# A nanobody on the helical face of TnpV

The binder covered a helical surface of the TnpV protein from Ructibacterium gallinarum, where glutamates and glutamines lay among methionines and isoleucines, beside a hydrophobic patch near the C-terminus. All structures and changes in binding described here were predicted, and none was measured.

Target: MTELTYTQNGDYLMPDLTAEVQSQRIGKYGMIRLKFLKNNRRSLYSAMKIKGTLMEHLTEMDKIAREQVEGMVSQMAQAESVTEQMKADNPLEWTRRMNNFKHSAEEIVISSLLHS

Starting nanobody: QVQLVESGGGLVQAGGSLRLSCAVSGRYFGSNTVGWFRQAPGKEREFVAGIISSDGSTYVADSAKGRFTISRDNAKNSVYLQMDSLKPEDTALYYCAANYLNRAPYIGRLLSYLYWGQGTQVTVSS

A model of the two together, with the target as the first chain:
């Protein structure tokens, strides 16, 4: 059983969160953005924490990144003729192709948006 | 890889017109949102106009409403910014940018664009 600890922040108590719980709240891409800010944009990170806007920023960045990856994968599949018929006829190859598209899309989104 | 190339910039007198073009190319570029941004010296890059590919909706910043019109030619994979009644305040480096979102809330946000052109200079003399 994980014991939660609390930190006083102004007029309320805020639970300290493990990396696993943080990932559930802000998503995969939000966590990548958080790590980048903490390691490479320390002044911006600190400012967002002080203003109380960090979690909103991370959840929005995760949403934007996720939608971009999904859109890009959809267009890659269309361009390569990876179809619902292929999924029915050869589900293992379909899965392999879709995973490769996702990996490629994630590399672009991480470098262009999350590490900006 | 998606590439964006702006053209049509130049020097024009106040009250004049220019048409900017954004040629979009790339293997995986299809139904994408395109936005125009500008950056004057010493200022932050700001949204000017955008077009959502999926429904053709257009959005123009308040500073440009009634003067600028954005349009798309799908056959040429190009987006155009028609700029009329130009003012010296419109002097800037103009960039086109693209993303894979087809939703209005993101059209004016810099951090929603994956690909950027090199920019084309617009200079409006008084």
């Amino acid at each position: 059983m994980t014991e939660l600890t609390y930190t006083q922040n102004g007029d309320y108590l805020m639970p300290d969160l493990t990396a696993e719980v943080q990932s559930q709240r802000i998503g995969k891409y939000g966590m990548i953005r958080l790590k980048f800010l903490k390691n490479n944009r320390r002044s911006l990170y600190s400012a967002m924490k002080i203003k109380g806007t960090l979690m909103e920023h991370l959840t929005e960045m995760d949403k934007i990144a996720r939608e971009q990856v999904e859109g890009m994968v959809s267009q890659m599949a269309q361009a390569e003729s990876v179809t619902e018929q292929m999924k029915a006829d050869n589900p293992l190859e379909w899965t392999r192709r879709m995973n490769n598209f996702k990996h490629s899309a994630e590399e672009i989104v991480i470098s262009s948006l999350l590490h900006s | 890889q998606v590439q964006l190339v702006e053209s049509g910039g130049g020097l024009v007198q106040a009250g004049g017109s220019l048409r900017l073009s954004c040629a979009v190319s790339g293997r995986y570029f299809g139904s994408n949102t395109v936005g125009w941004f500008r950056q004057a010296p010493g200022k932050e890059r700001e949204f000017v106009a955008g077009i959502i590919s999926s429904d053709g909706s257009t959005y123009v910043a308040d500073s440009a409403k009634g003067r600028f019109t954005i349009s798309r030619d799908n056959a040429k994979n190009s987006v155009y910014l028609q700029m009329d009644s130009l003012k010296p305040e419109d002097t800037a480096l103009y960039y086109c940018a693209a993303n894979y979102l087809n939703r209005a809330p993101y059209i004016g946000r810099l951090l929603s664009y994956l690909y950027w052109g090199q920019g084309t200079q617009v200079t409006v003399s008084s």

Numbering is sequential along each chain, with no antibody scheme. Initially, the binder's CDR1 met target Q75 to E80, while CDR3 ran along target E60 to Q75 and reached the patch from I108 to L113. Every substitution was in the binder, and each mutant was made from the running best and compared with it.

## CDR3 along target E60 to Q75

L111I ranked far worse than the starting design. The leucine had rested against target M61, and the mutant could not be placed reliably on the target. Isoleucine is similarly hydrophobic, so the contacts offered no clear explanation.

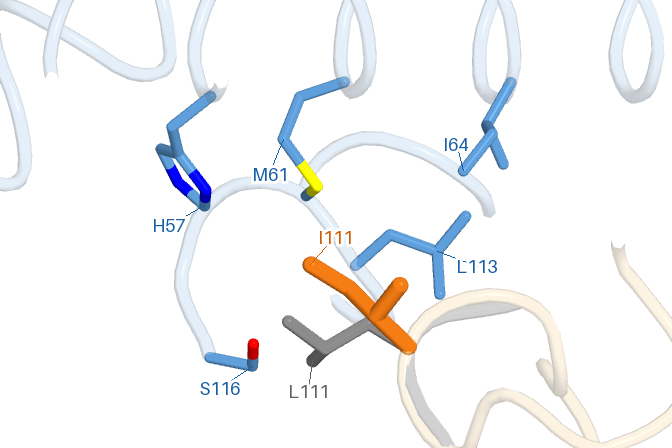
L111I overlaid on the earlier pose near target M61 and I64, with the old side chain gray, the new one orange and target residues blue. The close-ups each come from a single predicted structure, whose polar contacts are dashed; some don't hold up in repeat predictions, and the text doesn't count them.

Y100F/S112D also ranked far worse, leaving the binding mode uncertain. Binder Y100 had lain against target G71, M72 and Q75, and both replaced residues had hydrogen-bonded to target Q68 through the backbone. Losing the tyrosine hydroxyl or adding a charge near an acidic helix could have been responsible.

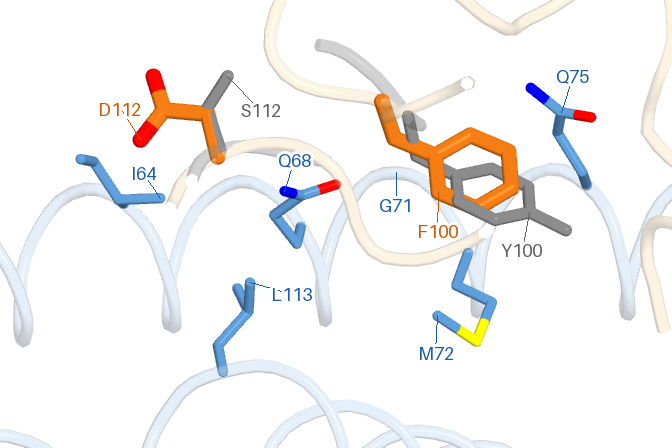
Y100F/S112D overlaid on the earlier pose near target Q68, G71, M72 and Q75.

With L101V/S112A the design again ranked far worse and had no dependable placement. Valine shortened a side chain that had touched target E67 and Q68, and alanine removed a hydroxyl beside Q68. Their effects could not be separated.

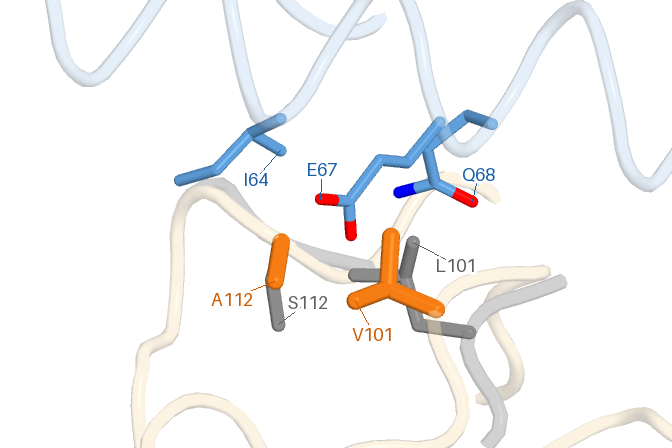
L101V/S112A overlaid on the earlier pose near target I64, E67 and Q68.

L101V/L111Y ranked worse. Binder V101 still touched target E67 and Q68, while Y111 kept target M61 and added L113. However, binder L114 lost target V109 and L113, suggesting that the larger ring may have displaced the end of the loop.

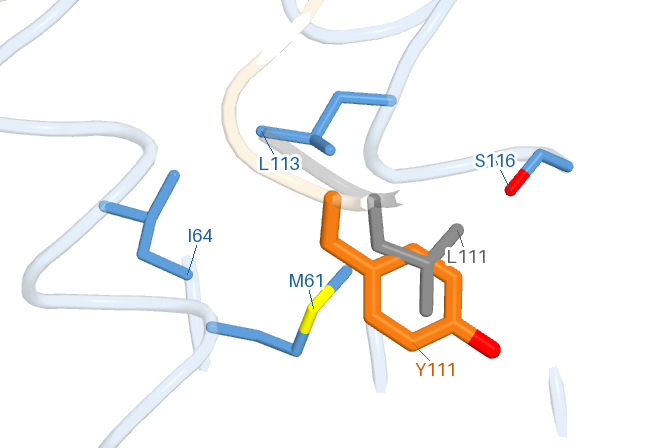
L111Y near target M61, I64 and L113.

## The end of CDR3 and the C-terminal patch

L114N ranked better and became the running best. The leucine had contacted target Q68, V109, S112 and L113. Asparagine gave up V109 but stayed against target S112 and L113, and formed hydrogen bonds to target Q68 and S112. A small amide probably suited this partly polar site because it could pair with groups that leucine only covered.

Nearby contacts shifted too. Binder Y100 lost G71, Q75 and its backbone bond to Q68 on the target, settling against Q68 and I108, while binder S112 gained target I64.

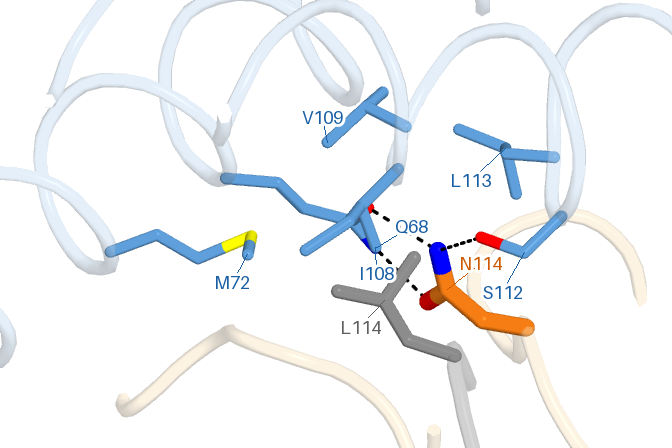
L114N among target Q68, V109, S112 and L113.

On this new background, L111P/S112Q ranked far worse and gave no trustworthy complex. Binder L111 had touched target H57 and M61, and binder S112 had sat against target I64 with its backbone bonded to Q68. Proline may have distorted that backbone, or glutamine may have been too long for the space.

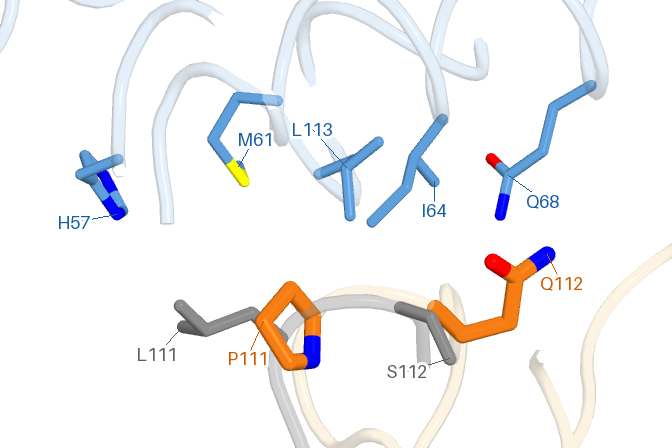
L111P/S112Q near target H57, M61, I64 and Q68.

L111N/Y113L likewise ranked far worse, with its position unresolved. Binder Y113 had only grazed target L113, whereas binder L111 had covered H57 and M61. Putting a polar amide against methionine was a plausible cost, though the loss of the aromatic ring may also have mattered.

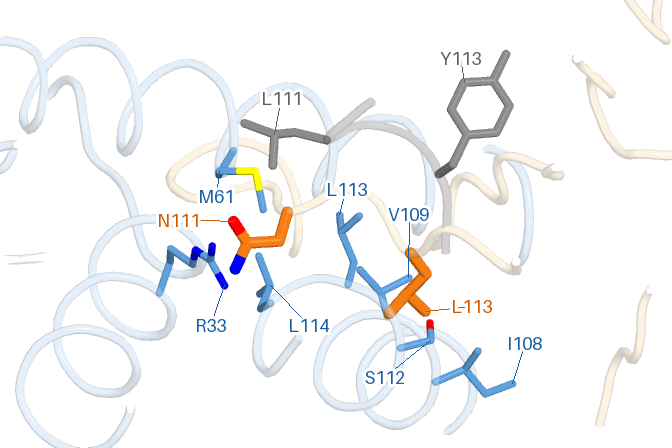
L111N/Y113L overlaid on the earlier pose near target M61, S112 and L113.

Y115L alone ranked far worse, and no convincing arrangement emerged. The tyrosine had lain against target S112. That modest contact hardly accounted for so large a drop, so the ring may also have supported the base of CDR3.

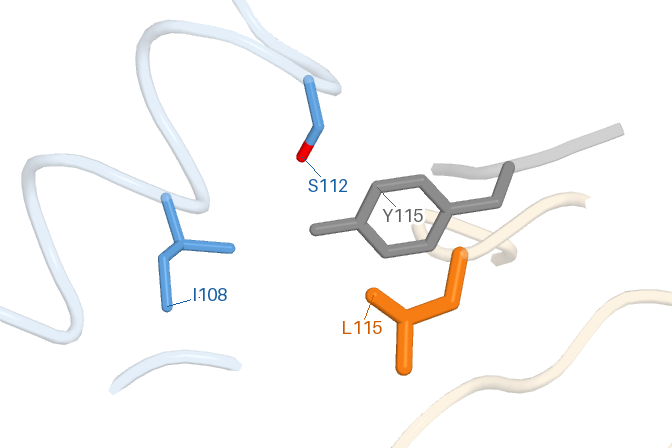
Y115L near target I108 and S112.

Y113R/Y115L ranked far worse as well, again without a reliable fit. It repeated the loss of the ring beside target S112 and put a positive charge where binder Y113 had brushed target L113. Since Y115L had been enough on its own, little could be concluded about arginine.

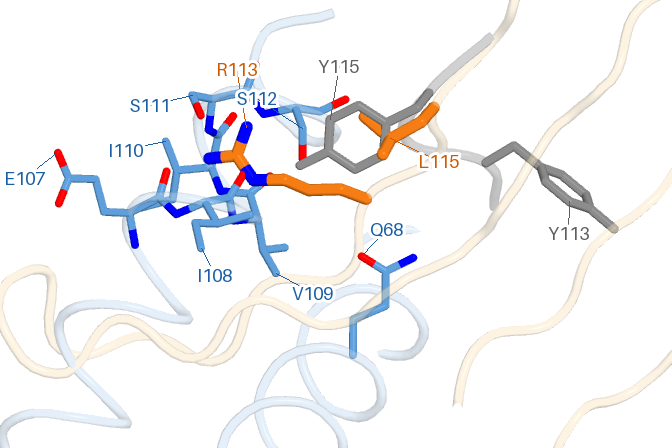
Y113R/Y115L overlaid on the earlier pose near target Q68, I108, V109 and S112.

## CDR1 and CDR3 across the helical face

Y28T/R109Y ranked far worse, and the docking became uncertain. Binder Y28 had leaned on target M76, and binder R109 had formed a salt bridge with target E60. Threonine offered less surface to the methionine, and tyrosine could not supply the charge, so either loss could have counted.

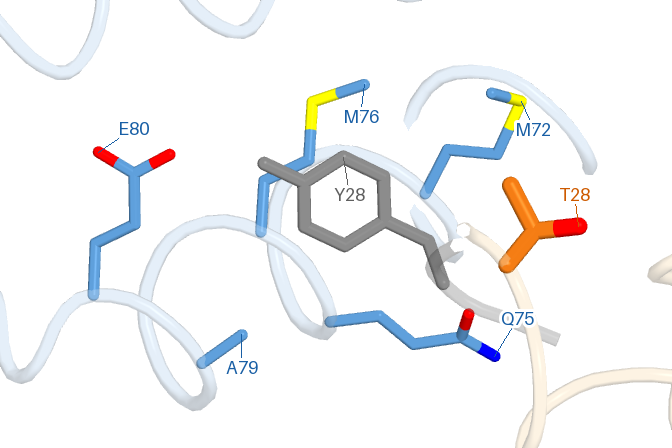
Y28T overlaid on the earlier pose near target M76, A79 and E80.

Y28N/Y100N, too, ranked far worse and could not be positioned with confidence. The binder's Y28 had covered target M76, and its Y100 had covered Q68, M72 and I108. Two small amides were probably poor replacements for broad rings on this largely hydrophobic surface.

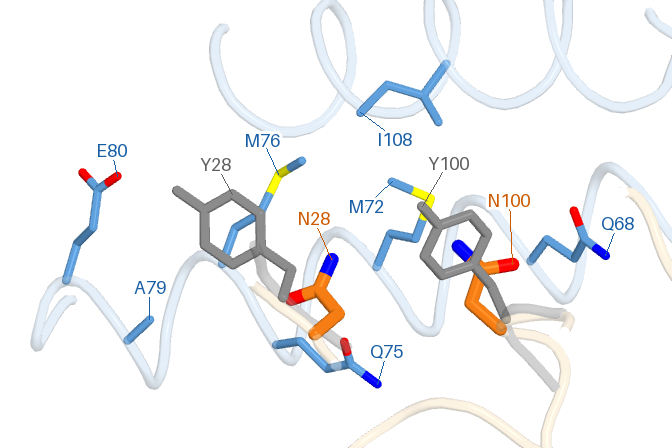
Y28N/Y100N overlaid on the earlier pose near target M72, M76 and I108.

The single substitution L101R ranked far worse, with no settled binding mode. Leucine had lain against target E67 and Q68. Although the glutamate offered an opposite charge, the position apparently favored a compact nonpolar side chain over a long charged one.

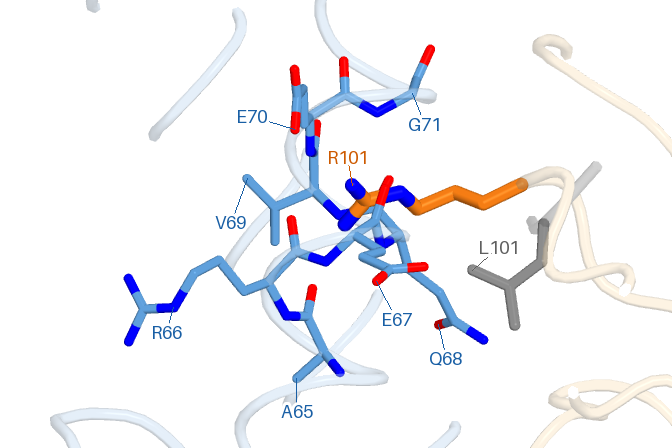
L101R overlaid on the earlier pose near target E67, Q68 and G71.

L101I/Y115N ranked far worse. Binder I101 kept target E67 and Q68, but N115 made no lasting contact. Binder Y100 lost target I108 and binder S112 lost target I64, while binder S31 gained target Q75. The result fitted a need for tyrosine at 115, without clearing the isoleucine.

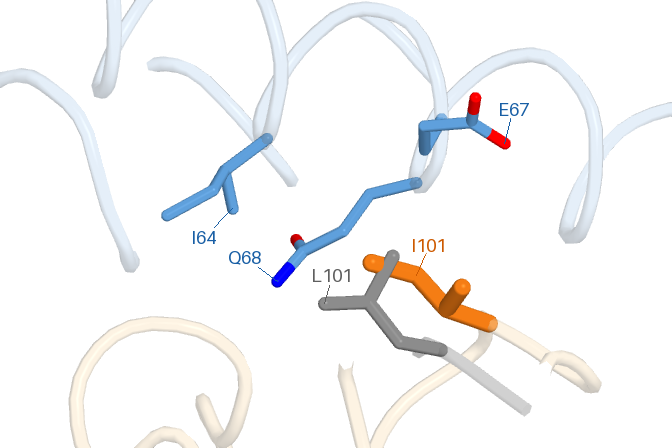
L101I near target I64, E67 and Q68.

## The flanks and middle of the interface

L111I/Y113W ranked better and replaced the running best. Where leucine had touched target H57 and M61, isoleucine met E60, M61 and I64. Binder W113, like the tyrosine before it, only skimmed target L113. Further along, binder N102 now rested on target G71 and hydrogen-bonded to its backbone and to Q75.

L111I alone had ranked far worse in the starting design, so its effect apparently depended on its neighbors. W113, the previously adopted N114, or both may have helped the loop accommodate it.

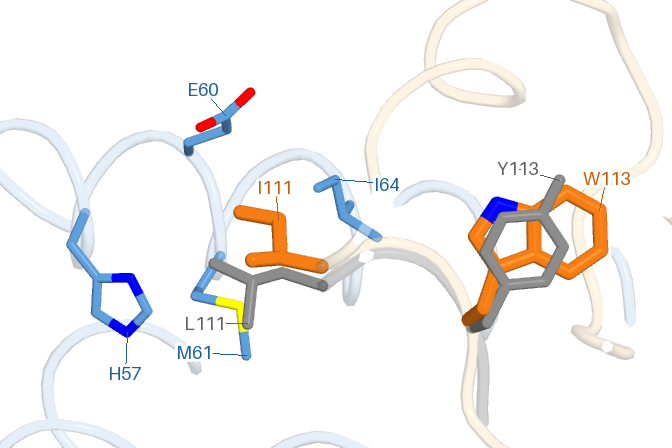
L111I/Y113W near target H57, E60, M61 and I64.

S31Y/P105E ranked better and was carried forward in turn. Binder S31 had scarcely reached target Q75, whereas tyrosine spread across M72, Q75 and M76. Position 105 had no persistent target contact before or after. A ring covering two methionines was the likelier explanation, but an effect of replacing proline on loop shape could not be excluded.

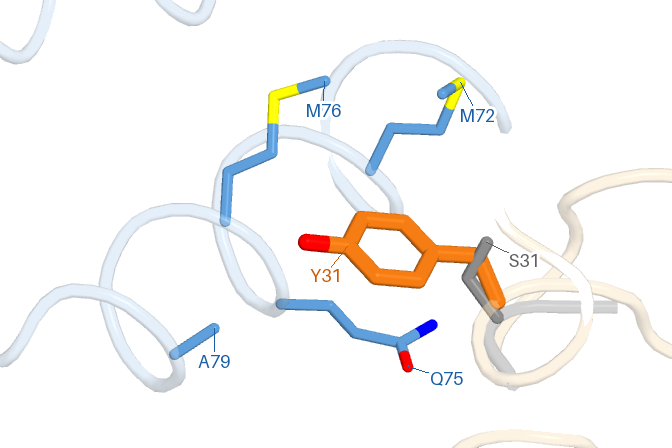
S31Y near target M72, Q75, M76 and A79.

N32L/L110A ranked about level with the running best and was not kept. In this background neither position held a stable target contact, with old or new side chains, which may explain the tolerance.

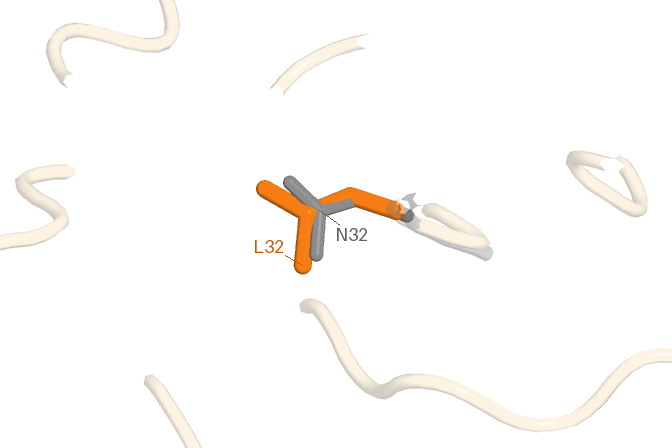
N32L, with no target residue close enough to be drawn.

L101I/N102D ranked far worse. Leucine's contact with target Q68 dwindled to a faint touch with isoleucine. Binder D102 stayed against target G71 but lost the hydrogen bonds to its backbone and to Q75. Aspartate lacks asparagine's side-chain hydrogen-bond donor, which could explain those losses, although both substitutions may have lowered the rank.

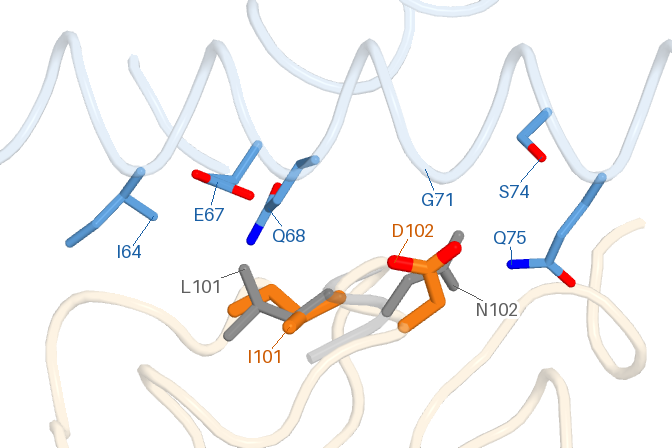
L101I/N102D near target E67, Q68, G71 and Q75.

## The resulting complex

The best design overall carried S31Y/P105E/L111I/Y113W/L114N. It ranked far better than the start, and its interface was predicted with confidence.

Final nanobody: QVQLVESGGGLVQAGGSLRLSCAVSGRYFGYNTVGWFRQAPGKEREFVAGIISSDGSTYVADSAKGRFTISRDNAKNSVYLQMDSLKPEDTALYYCAANYLNRAEYIGRLISWNYWGQGTQVTVSS

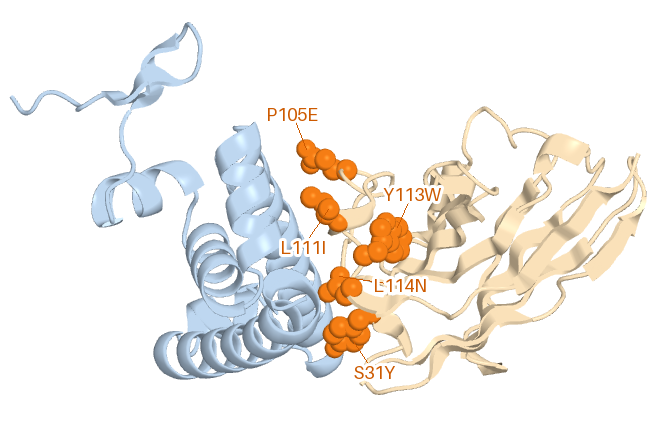
The whole final complex, with the target pale blue, the binder pale orange and side chains that differ from the start as orange spheres.

## What this target wants from a binder

The predictions favored aromatic cover for target M72, M76 and I108, supplied by binder Y28, Y31 and Y100. Binder I111 and Y106 covered the hydrophobic surface around target M61 and I64, although isoleucine at 111 was favorable only alongside W113 and N114. Leucine at binder 101 and tyrosine at 115 were preferred to every replacement tried.

Among the polar contacts, the predictions favored small neutral side chains on the binder: N114 for target Q68 and S112, N102 for target G71 and Q75, and serine at 112, whose backbone bonded to target Q68. Binder S53 also hydrogen-bonded to target Q75, while binder R103 and R109 paired with target E67 and E60, though none of these three was tested alone.

The clearest substitutions to avoid for predicted binding were L101R and Y115L. With less certainty, because the evidence came from paired changes, the predictions also argued against shrinking the binder's rings at 28 and 100, replacing its S112, putting proline, asparagine or tyrosine at 111, and making 102 acidic.